Side-chain changes in a nanobody against a GST N-terminal domain-containing protein

The target was a GST N-terminal domain-containing protein from Actinomycetota, possibly a single domain of it.

Target sequence: MLELFQTEWCPGSRRIRQRLTELGLDYLNHQVPVEREQRTLLFGLTGSDTVPTLLLEDGSALVGEEEILAYLERHYDESEQADAHRAKAAKARRRYLEEECGCSPLLTH

Starting nanobody: QLQLVESGGGLVQAGGSMRLSCAASRNTDDSYIGWHRQAPGKQRELVAKIFGGGTNLADSVKGRFTISRDNTKNTVYLQMNSLKVEDTAVYYCAAVNLEEDEVYWGQGTQVTVSS

Computed backbone of the complex, before any changes:
């Protein structure tokens, strides 16, 4: 299982989450402290406090958005599968905002 | 609680070998065990990690260092061969348990490689 160390407000983290989704990859999401000095778990694991960080199944870690994206592009073909996932995301946005979703109702003020 | 004690450091000539030991106070099968090092004036860096049957080595030490585990002794070893002066550092053992959100560090052991 791929494991992603990330924060919700980090643009690089968001880009990696979106890319993993486009490739149809399941992953465990690890929220790390916003304060870099409090990321002691991540530092013990990788020697770095950088997010995003992707932990691979063999226990190796890819530190930083650029290294993670390079790995994903080398190891996964995004031709048909990535296009299908992007199309699903566009369709799901309409459903969540306008019709019905499992998370929140469509509302008017 | 988990305690880690490093041993095996000392002075060695370049080209030589040395084995570091990280003795744990209990079984560490549930943890990533790593060797980090910190040279004078540099940031601490991960050099080797073991979890389950998998091992990972930093590029700077691949082909020279190996990491292994003896579960009967709760001990992880770092075998360092073909040592270079740039390997001089304090070496620290770390254990990371992702299920418990815990990290543990040893006190460190000095490795000095002389030319």
């Amino acid at each position: 299982m791929l494991e992603l160390f990330q924060t919700e407000w980090c643009p690089g983290s968001r880009r990696i989450r979106q890319r993993l989704t486009e490739l149809g990859l399941d992953y465990l999401n690890h929220q790390v402290p916003v304060e870099r000095e409090q990321r002691t778990l991540l530092f013990g694991l990788t020697g770095s406090d950088t997010v995003p960080t992707l932990l691979l199944e063999d226990g190796s870690a890819l530190v930083g958005e650029e290294e993670i994206l390079a790995y994903l592009e080398r190891h996964y073909d995004e031709s048909e599968q990535a296009d299908a996932h992007r199309a699903k995301a566009a369709k799901a946005r309409r459903r969540y905002l306008e019709e019905e979703c499992g998370c929140s109702p469509l509302l008017t003020h | 609680q988990l305690q880690l004690v490093e041993s095996g450091g000392g002075l060695v000539q370049a080209g030589g070998s040395m084995r570091l030991s990280c003795a744990a106070s209990r079984n560490t099968d549930d943890s990533y065990i790593g060797w980090h090092r910190q040279a004078p004036g540099k940031q601490r860096e991960l050099v080797a990690k073991i979890f389950g049957g998998g091992t990972n080595l930093a590029d700077s030490v691949k082909g020279r260092f190996t990491i292994s585990r003896d579960n009967t002794k709760n001990t992880v070893y770092l075998q360092m061969n073909s040592l270079k002066v740039e390997d001089t550092a304090v070496y620290y053992c770390a254990a990371v348990n992702l299920e418990e959100d815990e990290v543990y560090w040893g006190q460190g052991t000095q490795v000095t490689v002389s030319s």

Every structure and every statement about binding here came from a computed prediction, not from a measurement.

The first variant carried E100L, D101E and V103P in CDR3 (numbered sequentially along the chain), and with these changes the predicted interaction was essentially undisturbed. Pro103 lay against the target's helical residues Thr40 and Leu41, as the valine had, while Leu100 and Glu101 only grazed that helix. The binder's Glu102 gained a hydrogen bond to Thr40, but its Val96 and Leu98 came away from Leu41, so gains and losses may have cancelled. The starting design remained the reference.

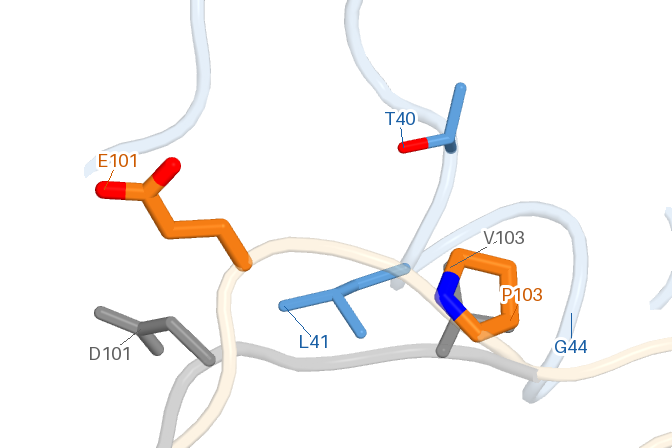
V103P and D101E, with old side chains in gray, new ones in orange and target residues Thr40, Leu41 and Gly44 in blue. These views use one predicted model apiece and draw its polar contacts as dashes; the text goes by what most predictions agree on, which may be fewer bonds.

Of the reference and a variant with Y32M, V96L and L98I, the better predicted binder was the reference, by a wide margin. Tyr32 in CDR1 had rested on the target's Leu45 and Leu55. In CDR3, Val96 had covered the target's Leu41, Gly44 and Leu45, and Leu98 its Phe5 and Leu41. The variant could not be placed reliably, and no single change can be blamed. All three replacements were hydrophobic, which suggests that this greasy patch also demands a particular shape.

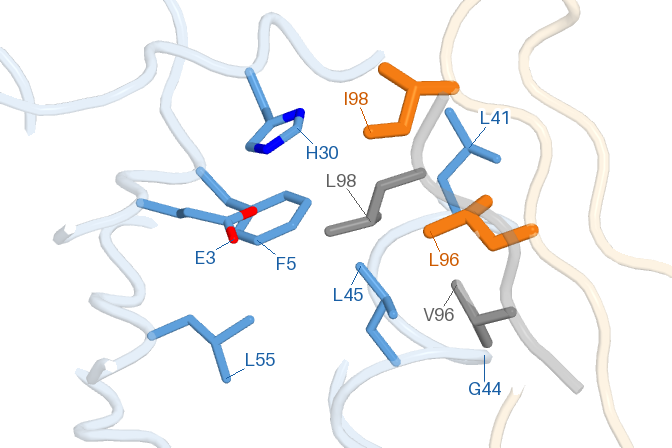
L98I and V96L, shown with target residues including Phe5, Leu41, Gly44 and Leu45.

When the binder was given V103F alone, it was predicted to bind less strongly. The phenylalanine kept the target's Thr40 but met Gly44 in place of Leu41. The binder's Val96 and Leu98 also lost Leu41, and its framework residue Trp105 lost Gly44. The ring was probably too bulky for the valine's place and displaced its neighbours from the helix.

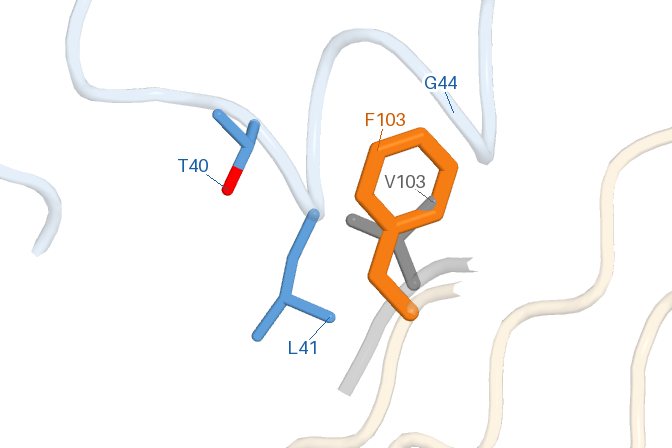
V103F beside the target's Thr40, Leu41 and Gly44.

With N56V in CDR2 and L98Y and D101Y in CDR3, the modelled interaction was undermined. Asn56 had lain along the target's Gly59 and Ser60, hydrogen bonding to the Ser60 backbone, which a valine side chain cannot do. Leu98 had sat against the target's Phe5 and Leu41, and Asp101 had only brushed Leu41. No trustworthy pose emerged, so a lost bond and crowding by the tyrosines remained only possible explanations.

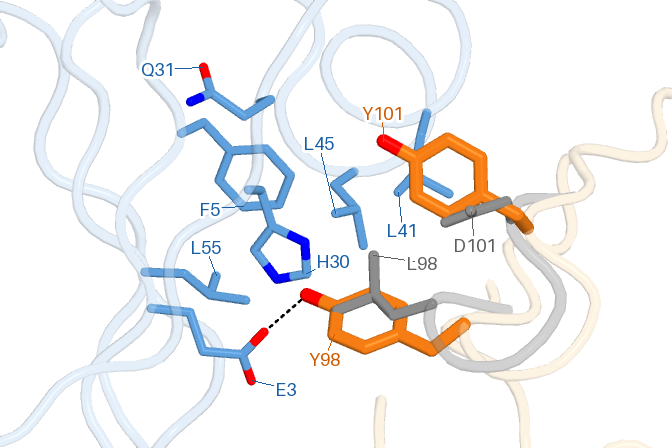
L98Y and D101Y, with target residues including Phe5, His30, Leu41 and Leu45.

Between the reference and the V96S variant, the prediction favored the reference. The serine formed hydrogen bonds to the backbone of the target's Gly44 and Leu45 and stayed against Leu45, and the binder's Lys49 also bonded to the Leu45 backbone. However, the valine's packing against Leu41 and Gly44 disappeared, as did the contact of the binder's Trp105 with Gly44. The new bonds apparently did not repay the lost nonpolar cover, perhaps because polar groups must shed water to form them.

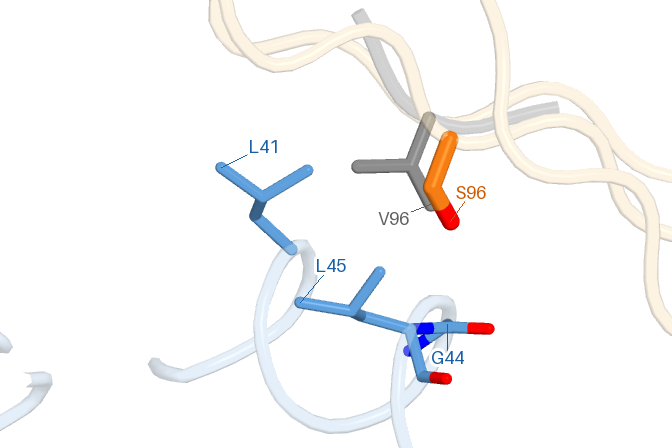
V96S next to the target's Leu41, Gly44 and Leu45.

Once G54N was introduced into CDR2, the nanobody was expected to bind more strongly. The glycine had scarcely reached Asp58, in a target loop, whereas the asparagine settled against it. Elsewhere, the binder's Leu98 picked up the target's Leu45. A modest, neutral polar side chain plausibly suits this acidic loop, since it adds surface without adding negative charge. This variant became the reference.

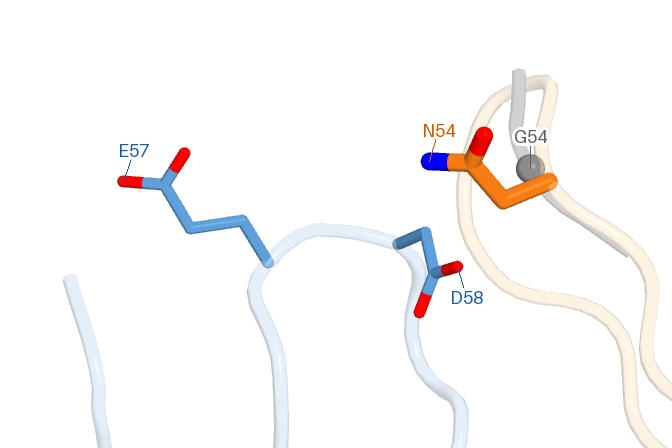
G54N with the target's Glu57 and Asp58.

Owing to the next change, Y32V, the predicted interaction was severely undermined. Valine still touched the target's Leu45 but fell short of Leu55. The binder's Phe51 gained contact with the target's Gly59, yet its Asn56 lost the bond to Ser60, its Leu98 lost Leu45 and its Trp105 lost Gly44. Such scattered losses suggest that the tyrosine, by spanning a helix leucine and a strand leucine, helped to seat the whole nanobody.

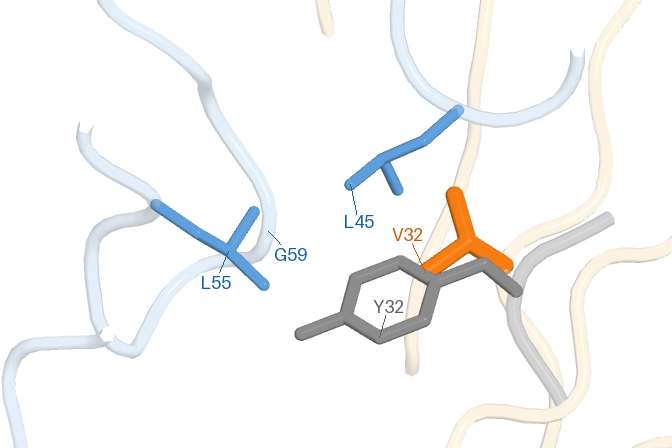
Y32V alongside the target's Leu45, Leu55 and Gly59.

Of the reference and a variant combining Y32M, N97I and V103I, the reference was by far the better binder in the prediction. The variant gave up the Tyr32 ring on the target's Leu45 and Leu55, enlarged the residue facing its Thr40 and Leu41, and replaced Asn97, which had only skimmed Leu41. Its pose was too uncertain to read. The result fitted a need for the tyrosine without isolating it.

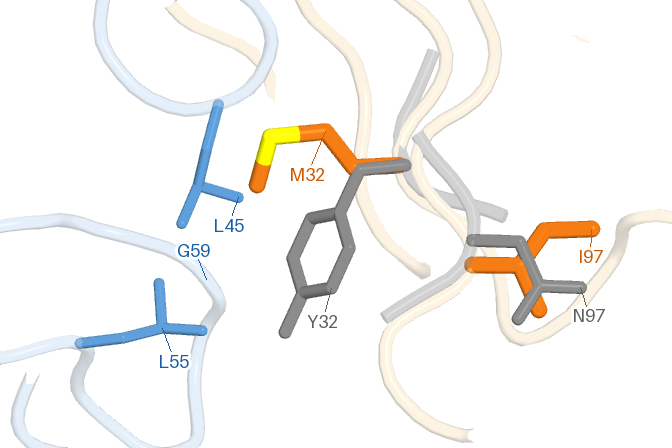
Y32M and N97I, drawn with the target's Leu45, Leu55 and Gly59.

When the binder received Y32A, K49V and D101L, it was predicted to bind less strongly. Ala32 and Val49 barely reached the target's Leu45, so both the tyrosine's packing and the bond from Lys49 in CDR2 to the target's Gly59 backbone were gone. Leu101 lay on the target's Leu41, as Asp101 did in this reference. The binder's Phe51 now met the target's Leu55 and Gly59, and its His36 met Phe43, while its Asn56 lost Ser60 and its Leu98 lost Leu45. Phe51 may have partly stood in for the missing ring, which could explain a milder loss than with Y32V.

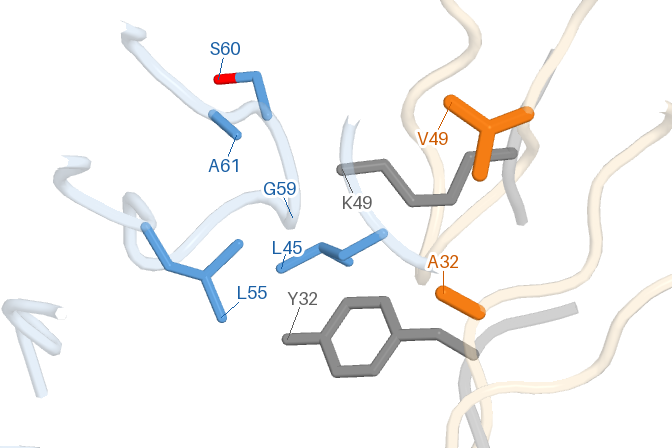
K49V and Y32A, with the target's Leu45, Leu55 and Gly59 to Ala61.

As a result of Y32F, N54R and L98W together, the computed interaction was greatly weakened. All three original residues had made contact: Tyr32 with the target's Leu45 and Leu55, Asn54 with its Asp58, and Leu98 with its Phe5, Leu41 and Leu45. No dependable pose showed what replaced these contacts. Tryptophan may have been too large, but its effect could not be separated from that of the arginine or the missing tyrosine hydroxyl.

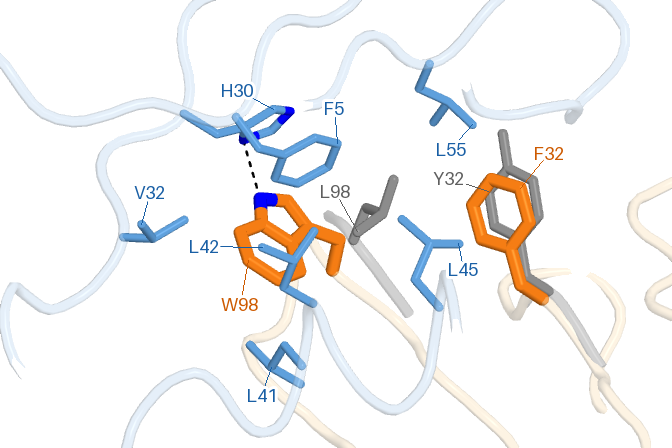
L98W and Y32F among target residues including Phe5, Leu41, Leu45 and Leu55.

Of the reference and the D29I variant, neither was clearly the better predicted binder. This CDR1 position had no lasting contact with the target as either aspartate or isoleucine, which probably explains why exchanging a charge for a hydrophobic group mattered so little. The change was not kept.

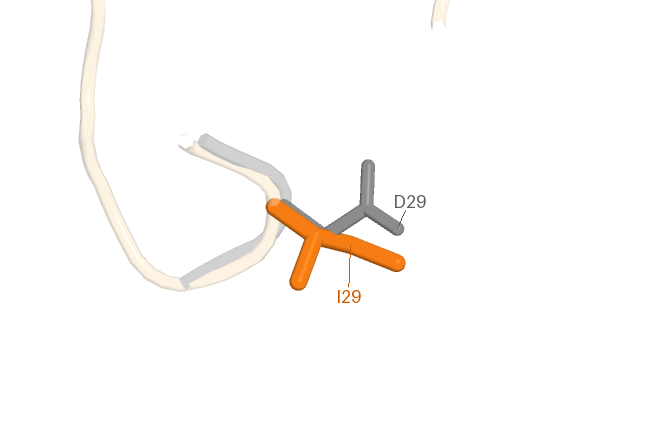
D29I, with no target residue near enough to be drawn.

With E99R in CDR3, the nanobody was expected to bind about as strongly as before. Although position 99 adjoins the binder's Leu98, neither glutamate nor arginine engaged the target steadily there, so the reversed charge seemingly had nothing to act on. The reference stayed as it was.

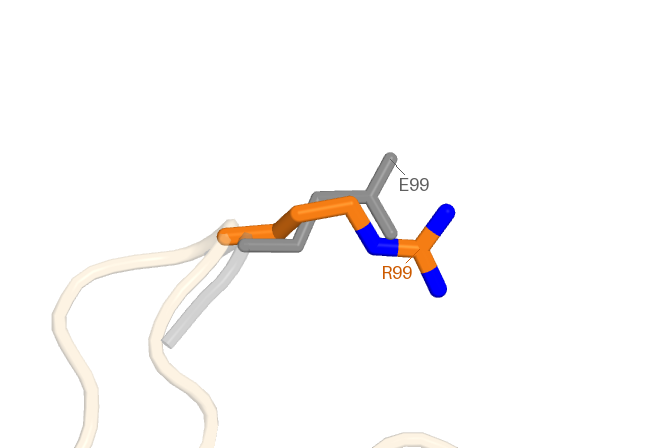
E99R, with no target residue within drawing range.

Through I33V in CDR1 and F51H and G53V in CDR2, the predicted interaction was reinforced. None of these positions made a steady target contact before or after. The difference appeared at the binder's Asn56, which gained a hydrogen bond to the backbone of the target's Asp58 and recovered the packing against Gly59 seen in the starting design. The changes may have adjusted how CDR2 was presented, though none can be credited individually. All three were carried forward with G54N as the new reference.

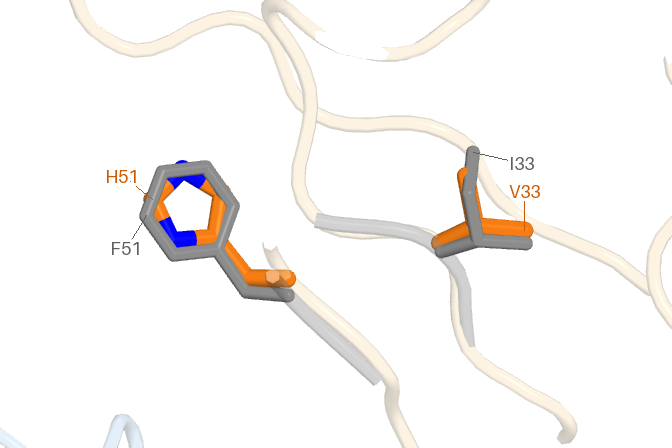
I33V and F51H, with no target residue close enough to appear.

When D29I was tried again on this reference, the modelled interaction was largely undisturbed. As before, neither side chain held a contact with the target, so the intervening changes had evidently not brought this part of CDR1 into play. Asp29 was retained.

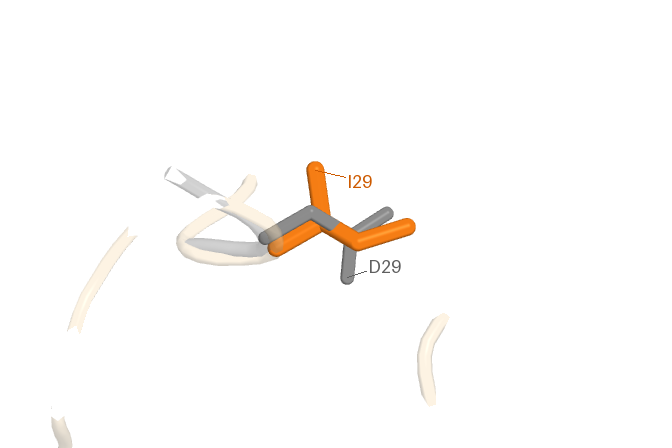
D29I in this background, again with no target residue near enough to show.

Between the reference and a variant with S31Y, H51R and D101L, the prediction had no clear preference. Positions 31 and 51 stayed out of steady contact. Leu101 packed against the target's Leu41, which the aspartate had only brushed, and the binder's Lys49 gained contact with the target's Leu45. However, the binder's Val96 and Leu98 both lost Leu41, so the cover on that leucine seems to have been merely redistributed. These changes were set aside.

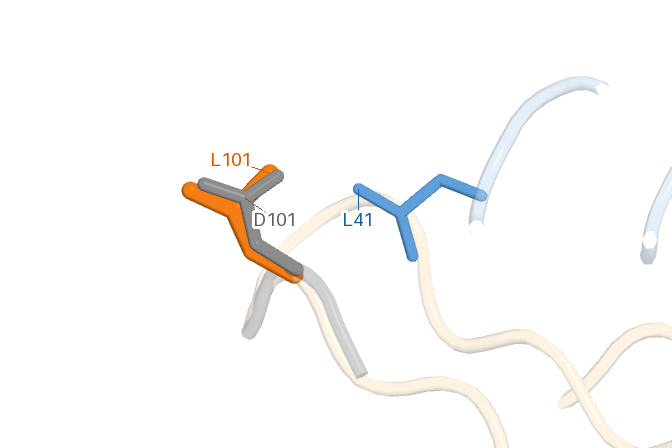
D101L beside the target's Leu41.

Given N97H in CDR3, the binder was predicted to hold the target less strongly. Asparagine and histidine each made only glancing contact with the target's Leu41, and no other contact changed. The contacts did not explain this loss.

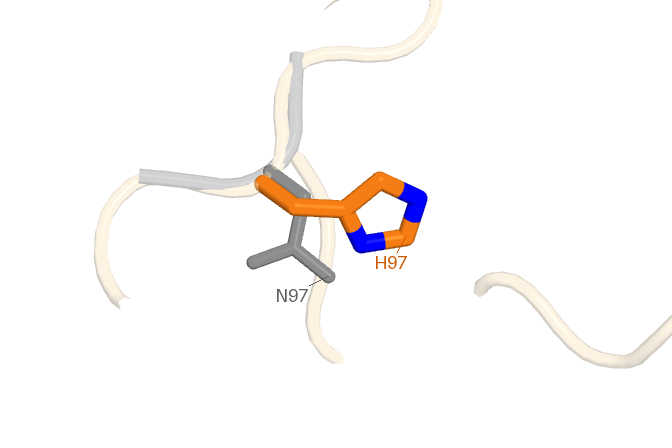
N97H, with no target residue close enough to be included.

Because of N56Y, the predicted interaction was undermined. The asparagine had hydrogen bonded to the backbone of the target's Asp58 and Ser60 while lying against Gly59 and Ser60, and the tyrosine kept none of this. A compact amide can both donate and accept hydrogen bonds close to an exposed main chain, whereas a long ring probably could not fit in the same way.

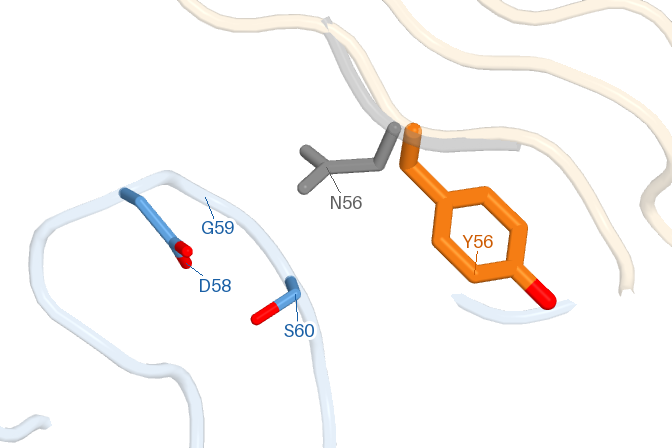
N56Y with the target's Asp58, Gly59 and Ser60.

Of the reference and the V103W variant, the reference was much the better predicted binder. Locally the tryptophan looked reasonable, since it kept the target's Thr40 and Leu41 and added a hydrogen bond to Thr40. Across the interface, though, the binder's Tyr32 lost the target's Leu55. As with phenylalanine, a large ring at position 103 seems to have been accommodated at the expense of packing elsewhere.

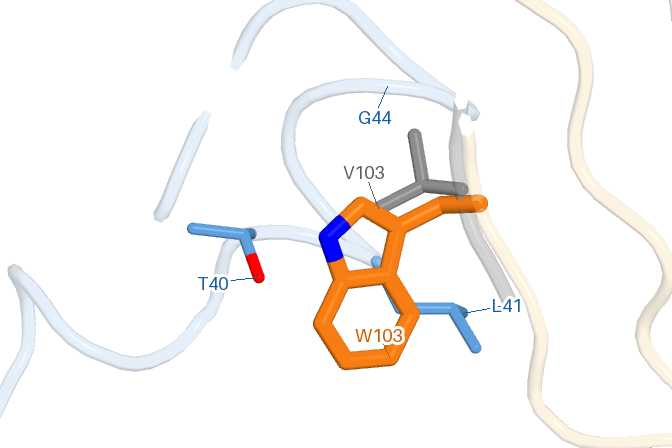
V103W next to the target's Thr40, Leu41 and Gly44.

When N54H, A94N and L98Y were introduced, the nanobody was expected to bind far less strongly. His54 kept the contact with the target's Asp58. Asn94 in CDR3 bonded to the backbone of the target's Gly44, a residue the alanine had barely reached, and Tyr98 added the target's Leu45 to Phe5 and Leu41. Meanwhile the binder's Tyr32 lost Leu55 and its Val96 lost Leu41 and Leu45. The larger side chains may have pushed the central residues off the target, although their separate effects were unresolved.

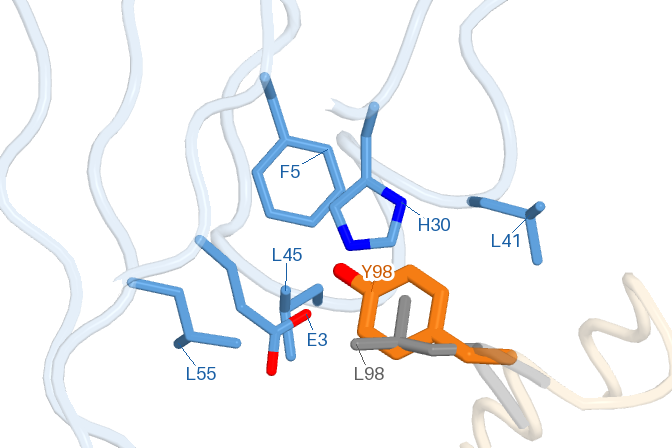
L98Y with target residues including Phe5, Leu41, Leu45 and Leu55.

The best design overall therefore carried I33V, F51H, G53V and G54N. It was predicted to bind far better than the starting nanobody, with moderate confidence in the modelled interface.

Final sequence: QLQLVESGGGLVQAGGSMRLSCAASRNTDDSYVGWHRQAPGKQRELVAKIHGVNTNLADSVKGRFTISRDNTKNTVYLQMNSLKVEDTAVYYCAAVNLEEDEVYWGQGTQVTVSS

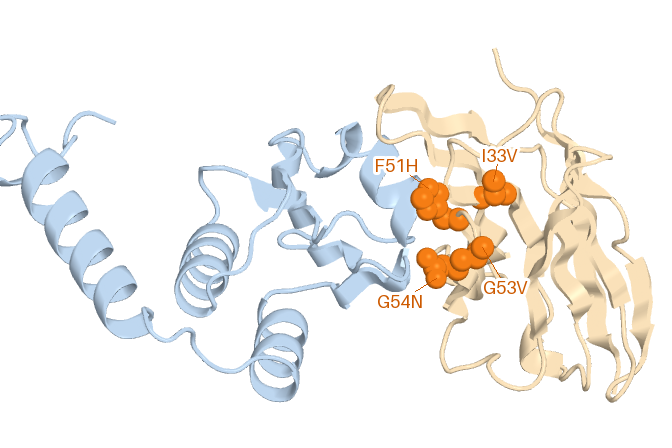
The whole final complex, with the target in pale blue, the binder in pale orange and the side chains that differ from the start as orange spheres.

The predictions favored a binder that covered the target's Phe5, Leu41, Leu45 and Leu55 with closely fitting, largely nonpolar side chains. That meant a tyrosine at 32 to span Leu45 and Leu55, a valine at 96, a leucine at 98, and a compact residue such as valine at 103 against Thr40 and Leu41. The binder's framework residues His36, Arg44, Leu46 and Trp105 lined the target helix at Phe43, Gly44 and Thr46, but were never varied. Along the target's Asp58 to Ser60 the preference was for polar CDR2 residues, with Lys49 and Asn56 bonding to the backbone and Asn54 resting on Asp58. Both predicted improvements came with added contact along this stretch.

The predictions disfavored shrinking the binder's Tyr32, or placing serine at 96, histidine at 97, tyrosine at 56 or a large aromatic residue at 103. Aromatic residues at 98 also fared poorly, though only ever in combination with other changes, while the changes at 29 and 99 made little difference. An extra hydrogen bond brought no predicted gain when the central hydrophobic packing was loosened along with it.